Designing an antibody against a DUF2188 domain-containing protein

The starting design is an antibody Fv modelled against a DUF2188 domain-containing protein from an Actinomycetes bacterium. Every structure and outcome here is a prediction, and none rests on measurement.

Target sequence: MNDLDQANRYLVRVERARDGWEVRILDPHGSVVWTRHCSGEAEARTFASTVRQHVYWLSSEKFREYYRLDGDQVAGEAD

Starting design: VH: QVQLVQSGAEVAKPGTSVKLSCKASGYTSDLVLTQWVKQRPGQGLEWIGTIFPELGITGYAQKFQGKATLTADKSSKTVYMHLSSLASEDSAVYYCARIIIDLFKNEDYWGQGTSVTVSS VL: DIVMTQSHLSMSTSLGDPVSITCKASQDVHDILAWYQQKPGQSPRRLIYSAFQRDIGVPDRFTGSGAGTDFTFTISSVQAEDLAVYYCQQMFGTKYTFGGGTKLEIK

In silico complex, binder last:
């Protein structure tokens, strides 16, 4: 873990969905702020692995920019 | 068609330093990291460090802290590794590898390797 | 640093037989693990990333499985061109680590 570990606190989860699989990004407060539908578990796991690497490499600000989380209600966005 | 070209072989004396380069062509991406890997003759792969030029972030294996320094020139798509205080154990082939980790693309490219020989 | 252990330094097998190579991480690395092939005199080539995902152009006889700390790389039917050393690498965070390598020899 590097110095970004404490700054970027987004979480990534893979969830079974009714018609496939979902990759979800949660903000530090536990709210789902981004969702991607995947048809299979393998696709979802691969995608989630990529997002986790982005969490570790990107600051919270850069991460929000890359995933276009600006304008969604994340507690830090009101700042 | 991504291509990684590493600088040529180096012969150096103990106690000196060398600077190796790794230049890429043929791609554009915001999320490209470069890793450097050491391999002594007949030995396994050792990870030296990784640089993420867009963010100016580096990570090093504990063994190589103080030995290796990674820098980048974004305009020329070149990454450099500086090896200091060379000793016989630094004689090896050094690879650069670039990993594109974009949202929809995960690709791995390796340079041809650069031989460094440290001789007294 | 996270230690990656490949318990077998070498393995010998016959053409057409399956072979499995294991890799164990000293800490949870989730599924952020790659497998590399290095043939004699060549640069390494990544075959598997994200523990199970084949790179483009990698034959389907190569598979990967596992998560967390225990990972397996399998060649379902060994071919002559599979003579190589195989390495795992964890890529969790910004500090990566290779396993020690497993040399595959064909009888």
């Amino acid at each position: 873990m590097n110095d970004l570990d404490q700054a970027n606190r987004y979480l990534v989860r893979v969830e079974r969905a009714r018609d496939g699989w979902e990759v979800r990004i949660l903000d530090p407060h536990g709210s789902v702020v981004w969702t991607r539908h995947c048809s299979g578990e393998a696709e979802a796991r691969t995608f989630a692995s990529t997002v986790r690497q982005h969490v570790y490499w990107l600051s919270s600000e850069k991460f929000r920019e890359y995933y276009r989380l600006d304008g969604d209600q994340v507690a830090g966005e009101a700042d | 068609q991504v291509q990684l070209v590493q600088s040529g072989a180096e012969v150096a004396k103990p106690g000196t330093s060398v600077k190796l380069s790794c230049k890429a062509s043929g791609y554009t991406s915001d999320l490209v990291l470069t890793q450097w890997v050491k391999q002594r003759p007949g030995q396994g792969l050792e990870w030296i460090g990784t640089i993420f030029p867009e963010l100016g972030i580096t990570g090093y294996a504990q063994k190589f802290q103080g030995k290796a320094t990674l820098t980048a020139d974004k305009s020329s798509k070149t990454v450099y590794m500086h090896l200091s205080s060379l000793a016989s154990e630094d004689s090896a082939v050094y690879y650069c590898a670039r990993i594109i980790i974009d949202l929809f693309k995960n690709e791995d490219y390796w340079g041809q390797g650069t031989s460094v020989t440290v001789s007294s | 640093d996270i230690v990656m252990t490949q318990s077998h330094l070498s393995m010998s097998t016959s053409l057409g037989d399956p072979v499995s190579i294991t890799c164990k991480a000293s800490q949870d690395v989730h599924d952020i693990l790659a497998w590399y092939q290095q043939k004699p005199g060549q640069s390494p080539r990544r075959l598997i990333y994200s523990a199970f995902q084949r790179d483009i152009g990698v034959p389907d006889r190569f598979t990967g499985s596992g998560a967390g700390t225990d990972f397996t790389f399998t060649i379902s039917s060994v071919q002559a061109e599979d003579l190589a050393v195989y390495y795992c690498q964890q890529m969790f965070g910004t500090k990566y680590t290779f396993g020690g390598g497993t040399k595959l020899e064909i009888k």

HC and LC mark the antibody's heavy and light chains, each numbered sequentially; unprefixed residues belong to the target. The Fv sits on a largely helical surface. HC L33, HC F52 and HC L55 gather around W57, while HC L103 and HC F104 reach F47 and its neighbours. The light chain follows the helix from A42 to Y56, with LC D31 forming a salt bridge to R52.

Problem: What happens when HC D102G and LC D31L are made together?

Solution: Predicted binding is about the same, so the starting design remains the current lead. HC position 102 only grazes T50, H54 and Y66 with either residue. LC L31 gives up the R52 salt bridge and an S49 hydrogen bond to rest against R45. Neither acid appears essential.

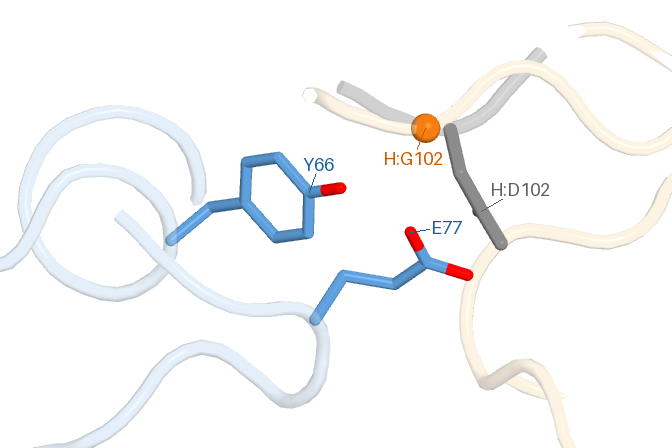
HC D102G near Y66 and E77, with the old side chain gray, the new one orange and target residues blue. In every panel, a dashed line is a polar contact in that particular model; the text counts only contacts that most of the models share.

Problem: How does HC F52Y fare with LC D31T?

Solution: The variant is far inferior by the score and has no reliable placement. It adds a hydroxyl to a ring touching W57 and removes the acid facing R52. The previous variant tolerated losing that acid, so the missing charge is an incomplete explanation.

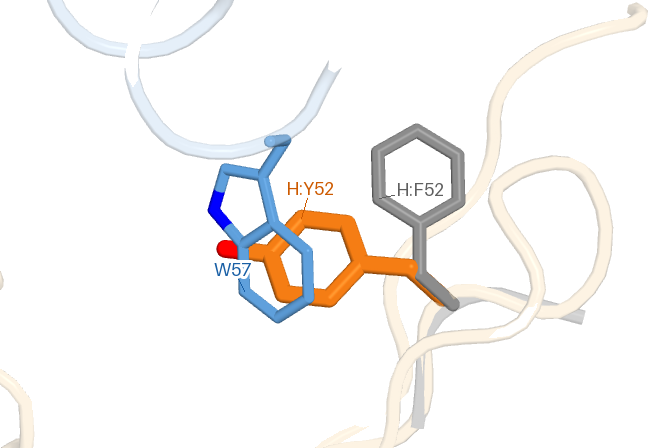
HC F52Y beside W57, overlaid on the current lead's pose.

Problem: What does HC L33D do?

Solution: It is expected to hurt greatly, and the complex cannot be modelled with confidence. The leucine in CDR-H1 lay against W57. Aspartate probably sacrifices that hydrophobic contact while putting a charge where it is poorly hydrated.

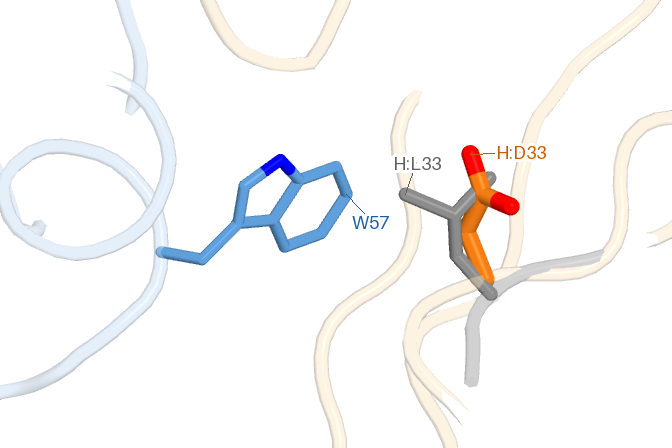
HC L33D beside W57, overlaid on the current lead's pose.

Problem: What follows from HC D102Y?

Solution: It performs on a par with the current lead in silico and is not kept. The tyrosine's backbone hydrogen-bonds to Y66, but neighbouring HC I101 loses its backbone bond to H54. Such exchanges may cancel out.

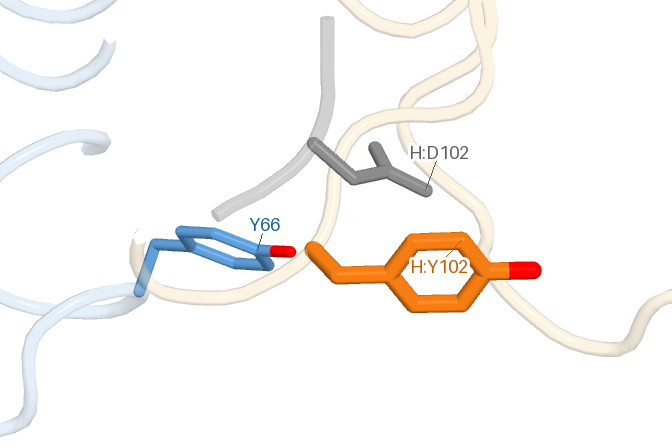
HC D102Y beside Y66.

Problem: What is the joint effect of HC L33F, HC I99L, HC D102E and LC H30G?

Solution: Predicted binding is much stronger, and this becomes the current lead. HC F33 keeps the W57 contact with a broader, aromatic surface. HC position 99 still has no steady partner, HC E102 remains peripheral, and LC G30 drops faint contacts with R52 and Y56. A better fit against tryptophan is plausible, but no single replacement can be credited.

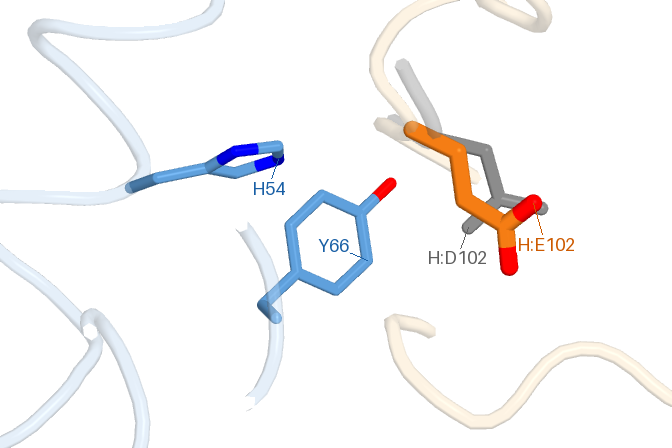
HC D102E near H54 and Y66.

Problem: How does LC I32N compare?

Solution: This variant outperforms the current lead in silico and takes its place. Isoleucine in CDR-L1 leaned on S49 and Q53, whereas asparagine hydrogen-bonds to Q53 and Y56. The LC M91 backbone also bonds to Q53, and HC E54 pairs with K62. A small amide seems to suit this polar stretch of helix.

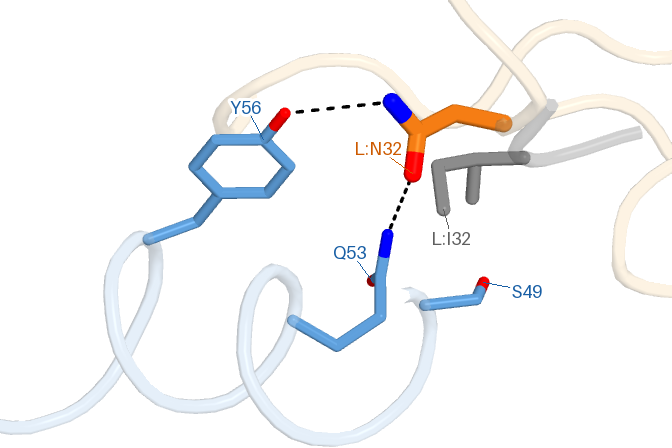
LC I32N with S49, Q53 and Y56.

Problem: What comes of pairing HC F104Q with LC D31Q?

Solution: The pair underperforms badly in silico and is dropped. HC F104 lay against R36 and F47, and LC D31 had by now formed a salt bridge with R45. Both glutamines only brush those partners, apparently supplying neither close packing nor a complementary charge.

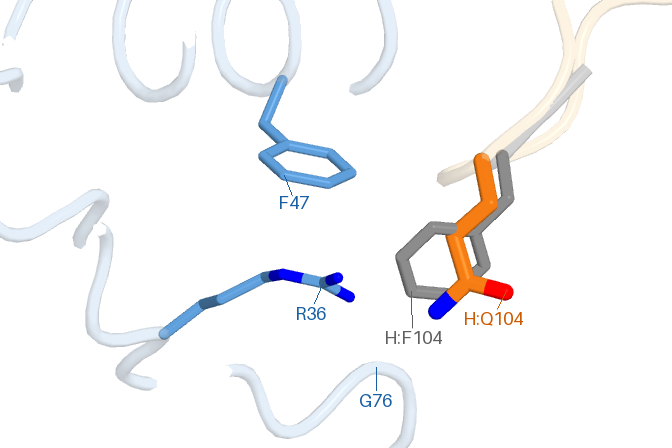
HC F104Q with R36, F47 and G76.

Problem: What happens with HC D30N, LC Y49E, LC S50K and LC G93M?

Solution: Together they are expected to hurt severely, and no dependable pose emerges. LC S50 had hydrogen-bonded to S49, while the other positions touched the target lightly or not steadily. Lysine there, or methionine at LC position 93 near Y56 and W57, could crowd the interface, but the cause is unresolved.

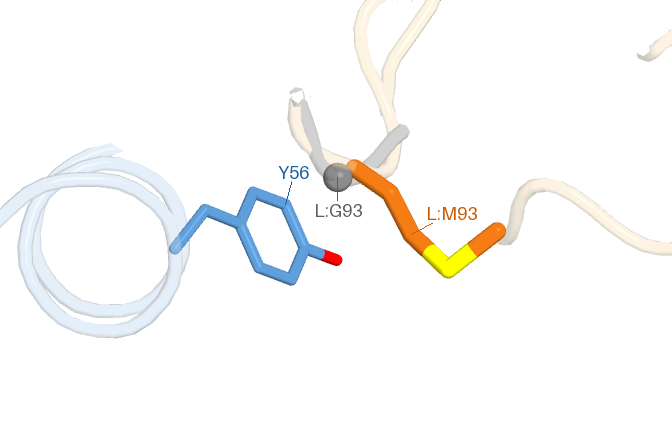
LC G93M near Y56, overlaid on the current lead's pose.

Problem: What do HC I57R and HC F104D do together?

Solution: The variant is superior by the score and becomes the current lead. HC R57 retains isoleucine's contact with W57, reaches A7 and hydrogen-bonds to the Y56 backbone. HC D104 exchanges aromatic packing for a salt bridge with R36, which glutamine could not form. Elsewhere, HC D30 pairs with K62 and LC T94 bonds to D5. Either replacement, or both, may account for the gain.

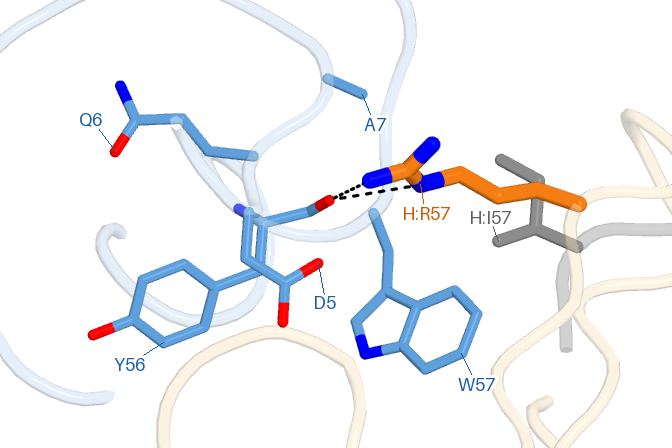
HC I57R with D5, Q6, A7, Y56 and W57.

Problem: How does HC F52Y behave alone?

Solution: Predicted binding hardly moves, and phenylalanine stays. Both rings contact W57 and L58, although HC E54 loses its salt bridge to K62. Tyrosine is tolerated here, so its earlier showing may reflect LC D31T or the different background.

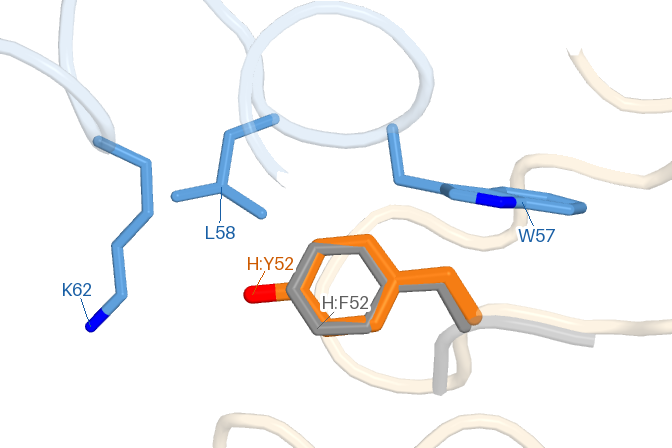
HC F52Y with W57, L58 and K62.

Problem: What results from HC L55F, HC G59F, HC L103W and LC N32K?

Solution: The result is far inferior by the score, with no trustworthy binding geometry. All these side chains grow. HC L103 had nestled among W34, F47, T50, Y66 and Y67, HC L55 met L58 and S59, and HC G59 skirted W57. Crowding is a reasonable guess, as is the loss of LC N32's hydrogen bonds.

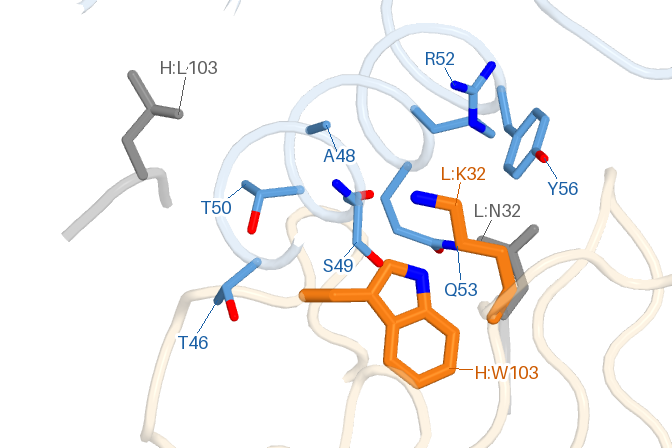
HC L103W and LC N32K near T46, S49, T50, Q53 and Y56, overlaid on the current lead's pose.

Problem: How do HC L31W, HC F33N, HC L55N and LC F92Y fare?

Solution: Predicted binding is weaker, and the current lead stands. HC W31 trades H54 for K62, HC N55 swaps packing for a hydrogen bond to the W57 backbone, and LC Y92 stays on Y56. HC N33 scarcely reaches W57. That echoes HC L33D and suggests a need for hydrophobic bulk, though this replacement is not isolated.

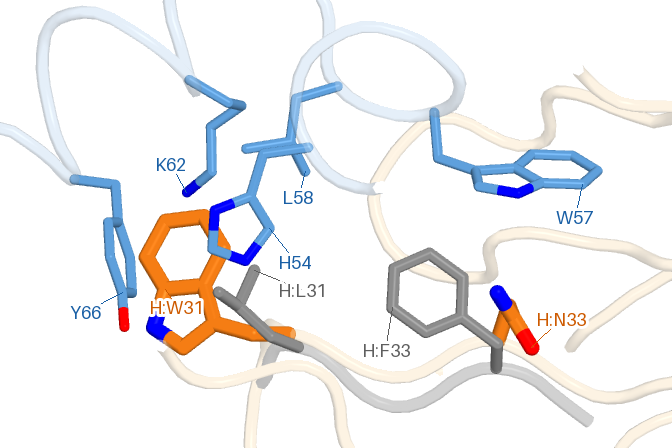
HC L31W and HC F33N with H54, W57, L58, K62 and Y66.

Problem: What does HC R57Y change?

Solution: It underperforms by a wide margin in silico, so arginine stays. Tyrosine loses the contacts with A7 and W57 and the bond to the Y56 backbone, and merely grazes D3. A rigid ring apparently cannot lie along W57 as arginine and isoleucine did.

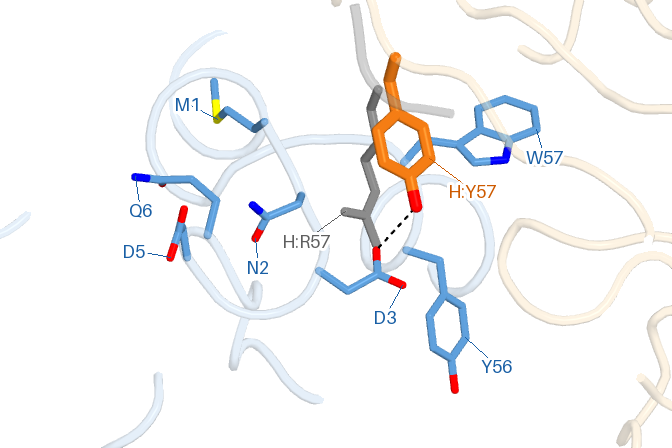
HC R57Y with D3, D5, Q6, Y56 and W57.

Problem: What happens when LC M91L accompanies HC F52Y?

Solution: The score is essentially level, and neither is adopted. The ring again meets W57 and L58. LC position 91 bonds to Q53 through its backbone, which leucine offers as readily as methionine.

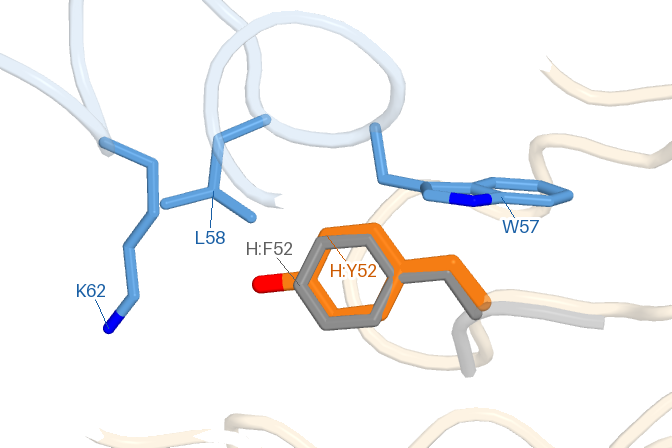
HC F52Y with W57, L58 and K62.

Problem: What is the effect of HC R57Y, HC T58Q, LC S50N and LC Y96I?

Solution: Predicted binding is much weaker, and the variant's placement is uncertain. HC R57Y was costly alone and may suffice to explain this. The set also replaces LC S50 and LC Y96, which hydrogen-bonded to S49 and W57 respectively, and HC T58, at the fringe of W57.

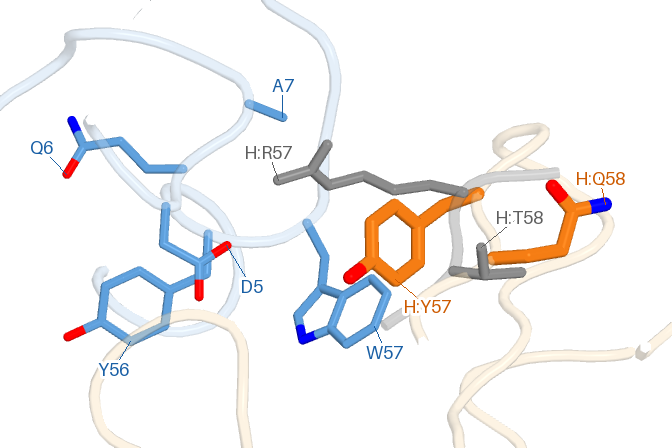
HC R57Y and HC T58Q near D5, Q6, A7, Y56 and W57, overlaid on the current lead's pose.

Problem: How does HC I101L compare?

Solution: It is expected neither to help nor to hurt, and isoleucine stays. Leucine preserves the Q53 contact and the backbone bond to H54. It adds packing with T50 and H54, perhaps offset by HC L31 leaving H54.

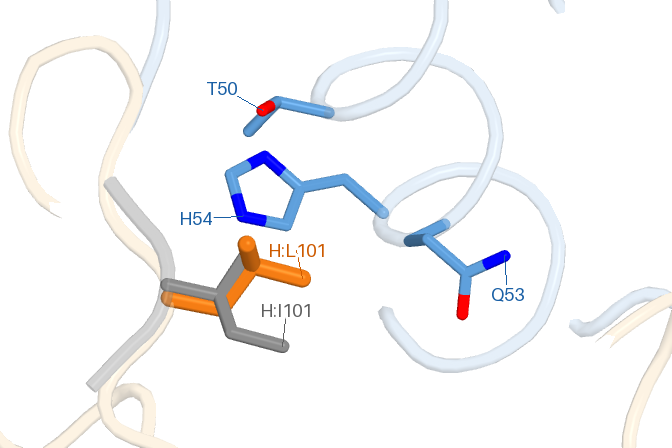
HC I101L with T50, Q53 and H54.

The best design overall carries HC L33F, HC I57R, HC I99L, HC D102E, HC F104D, LC H30G and LC I32N. It is far superior to the start by the score, and its interface is modelled with confidence.

Final design: VH: QVQLVQSGAEVAKPGTSVKLSCKASGYTSDLVFTQWVKQRPGQGLEWIGTIFPELGRTGYAQKFQGKATLTADKSSKTVYMHLSSLASEDSAVYYCARLIIELDKNEDYWGQGTSVTVSS VL: DIVMTQSHLSMSTSLGDPVSITCKASQDVGDNLAWYQQKPGQSPRRLIYSAFQRDIGVPDRFTGSGAGTDFTFTISSVQAEDLAVYYCQQMFGTKYTFGGGTKLEIK

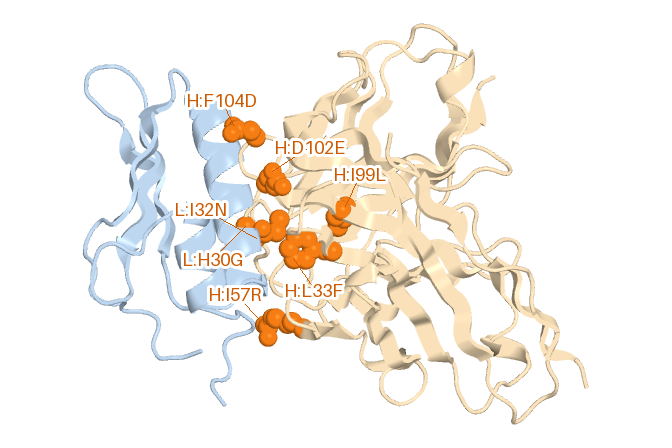
The whole final complex, with the target pale blue, the binder pale orange and side chains that differ from the start as orange spheres.

The predictions favor a hydrophobic surround for W57, with phenylalanine at HC position 33 and phenylalanine or tyrosine at HC position 52. Arginine at HC position 57 adds reach to A7 and the Y56 backbone. CDR-H3 contributes isoleucine or leucine at HC position 101 and leucine at HC position 103, among the target's aromatic residues. Polar groups want matching partners: asparagine at LC position 32 for Q53 and Y56, serine at LC position 50 for S49, and acids facing R36 and K62, although only the asparagine was tested alone. HC position 102 appears permissive. The predictions argue against small polar residues at HC position 33, tyrosine at HC position 57, and enlarging several interface side chains at once.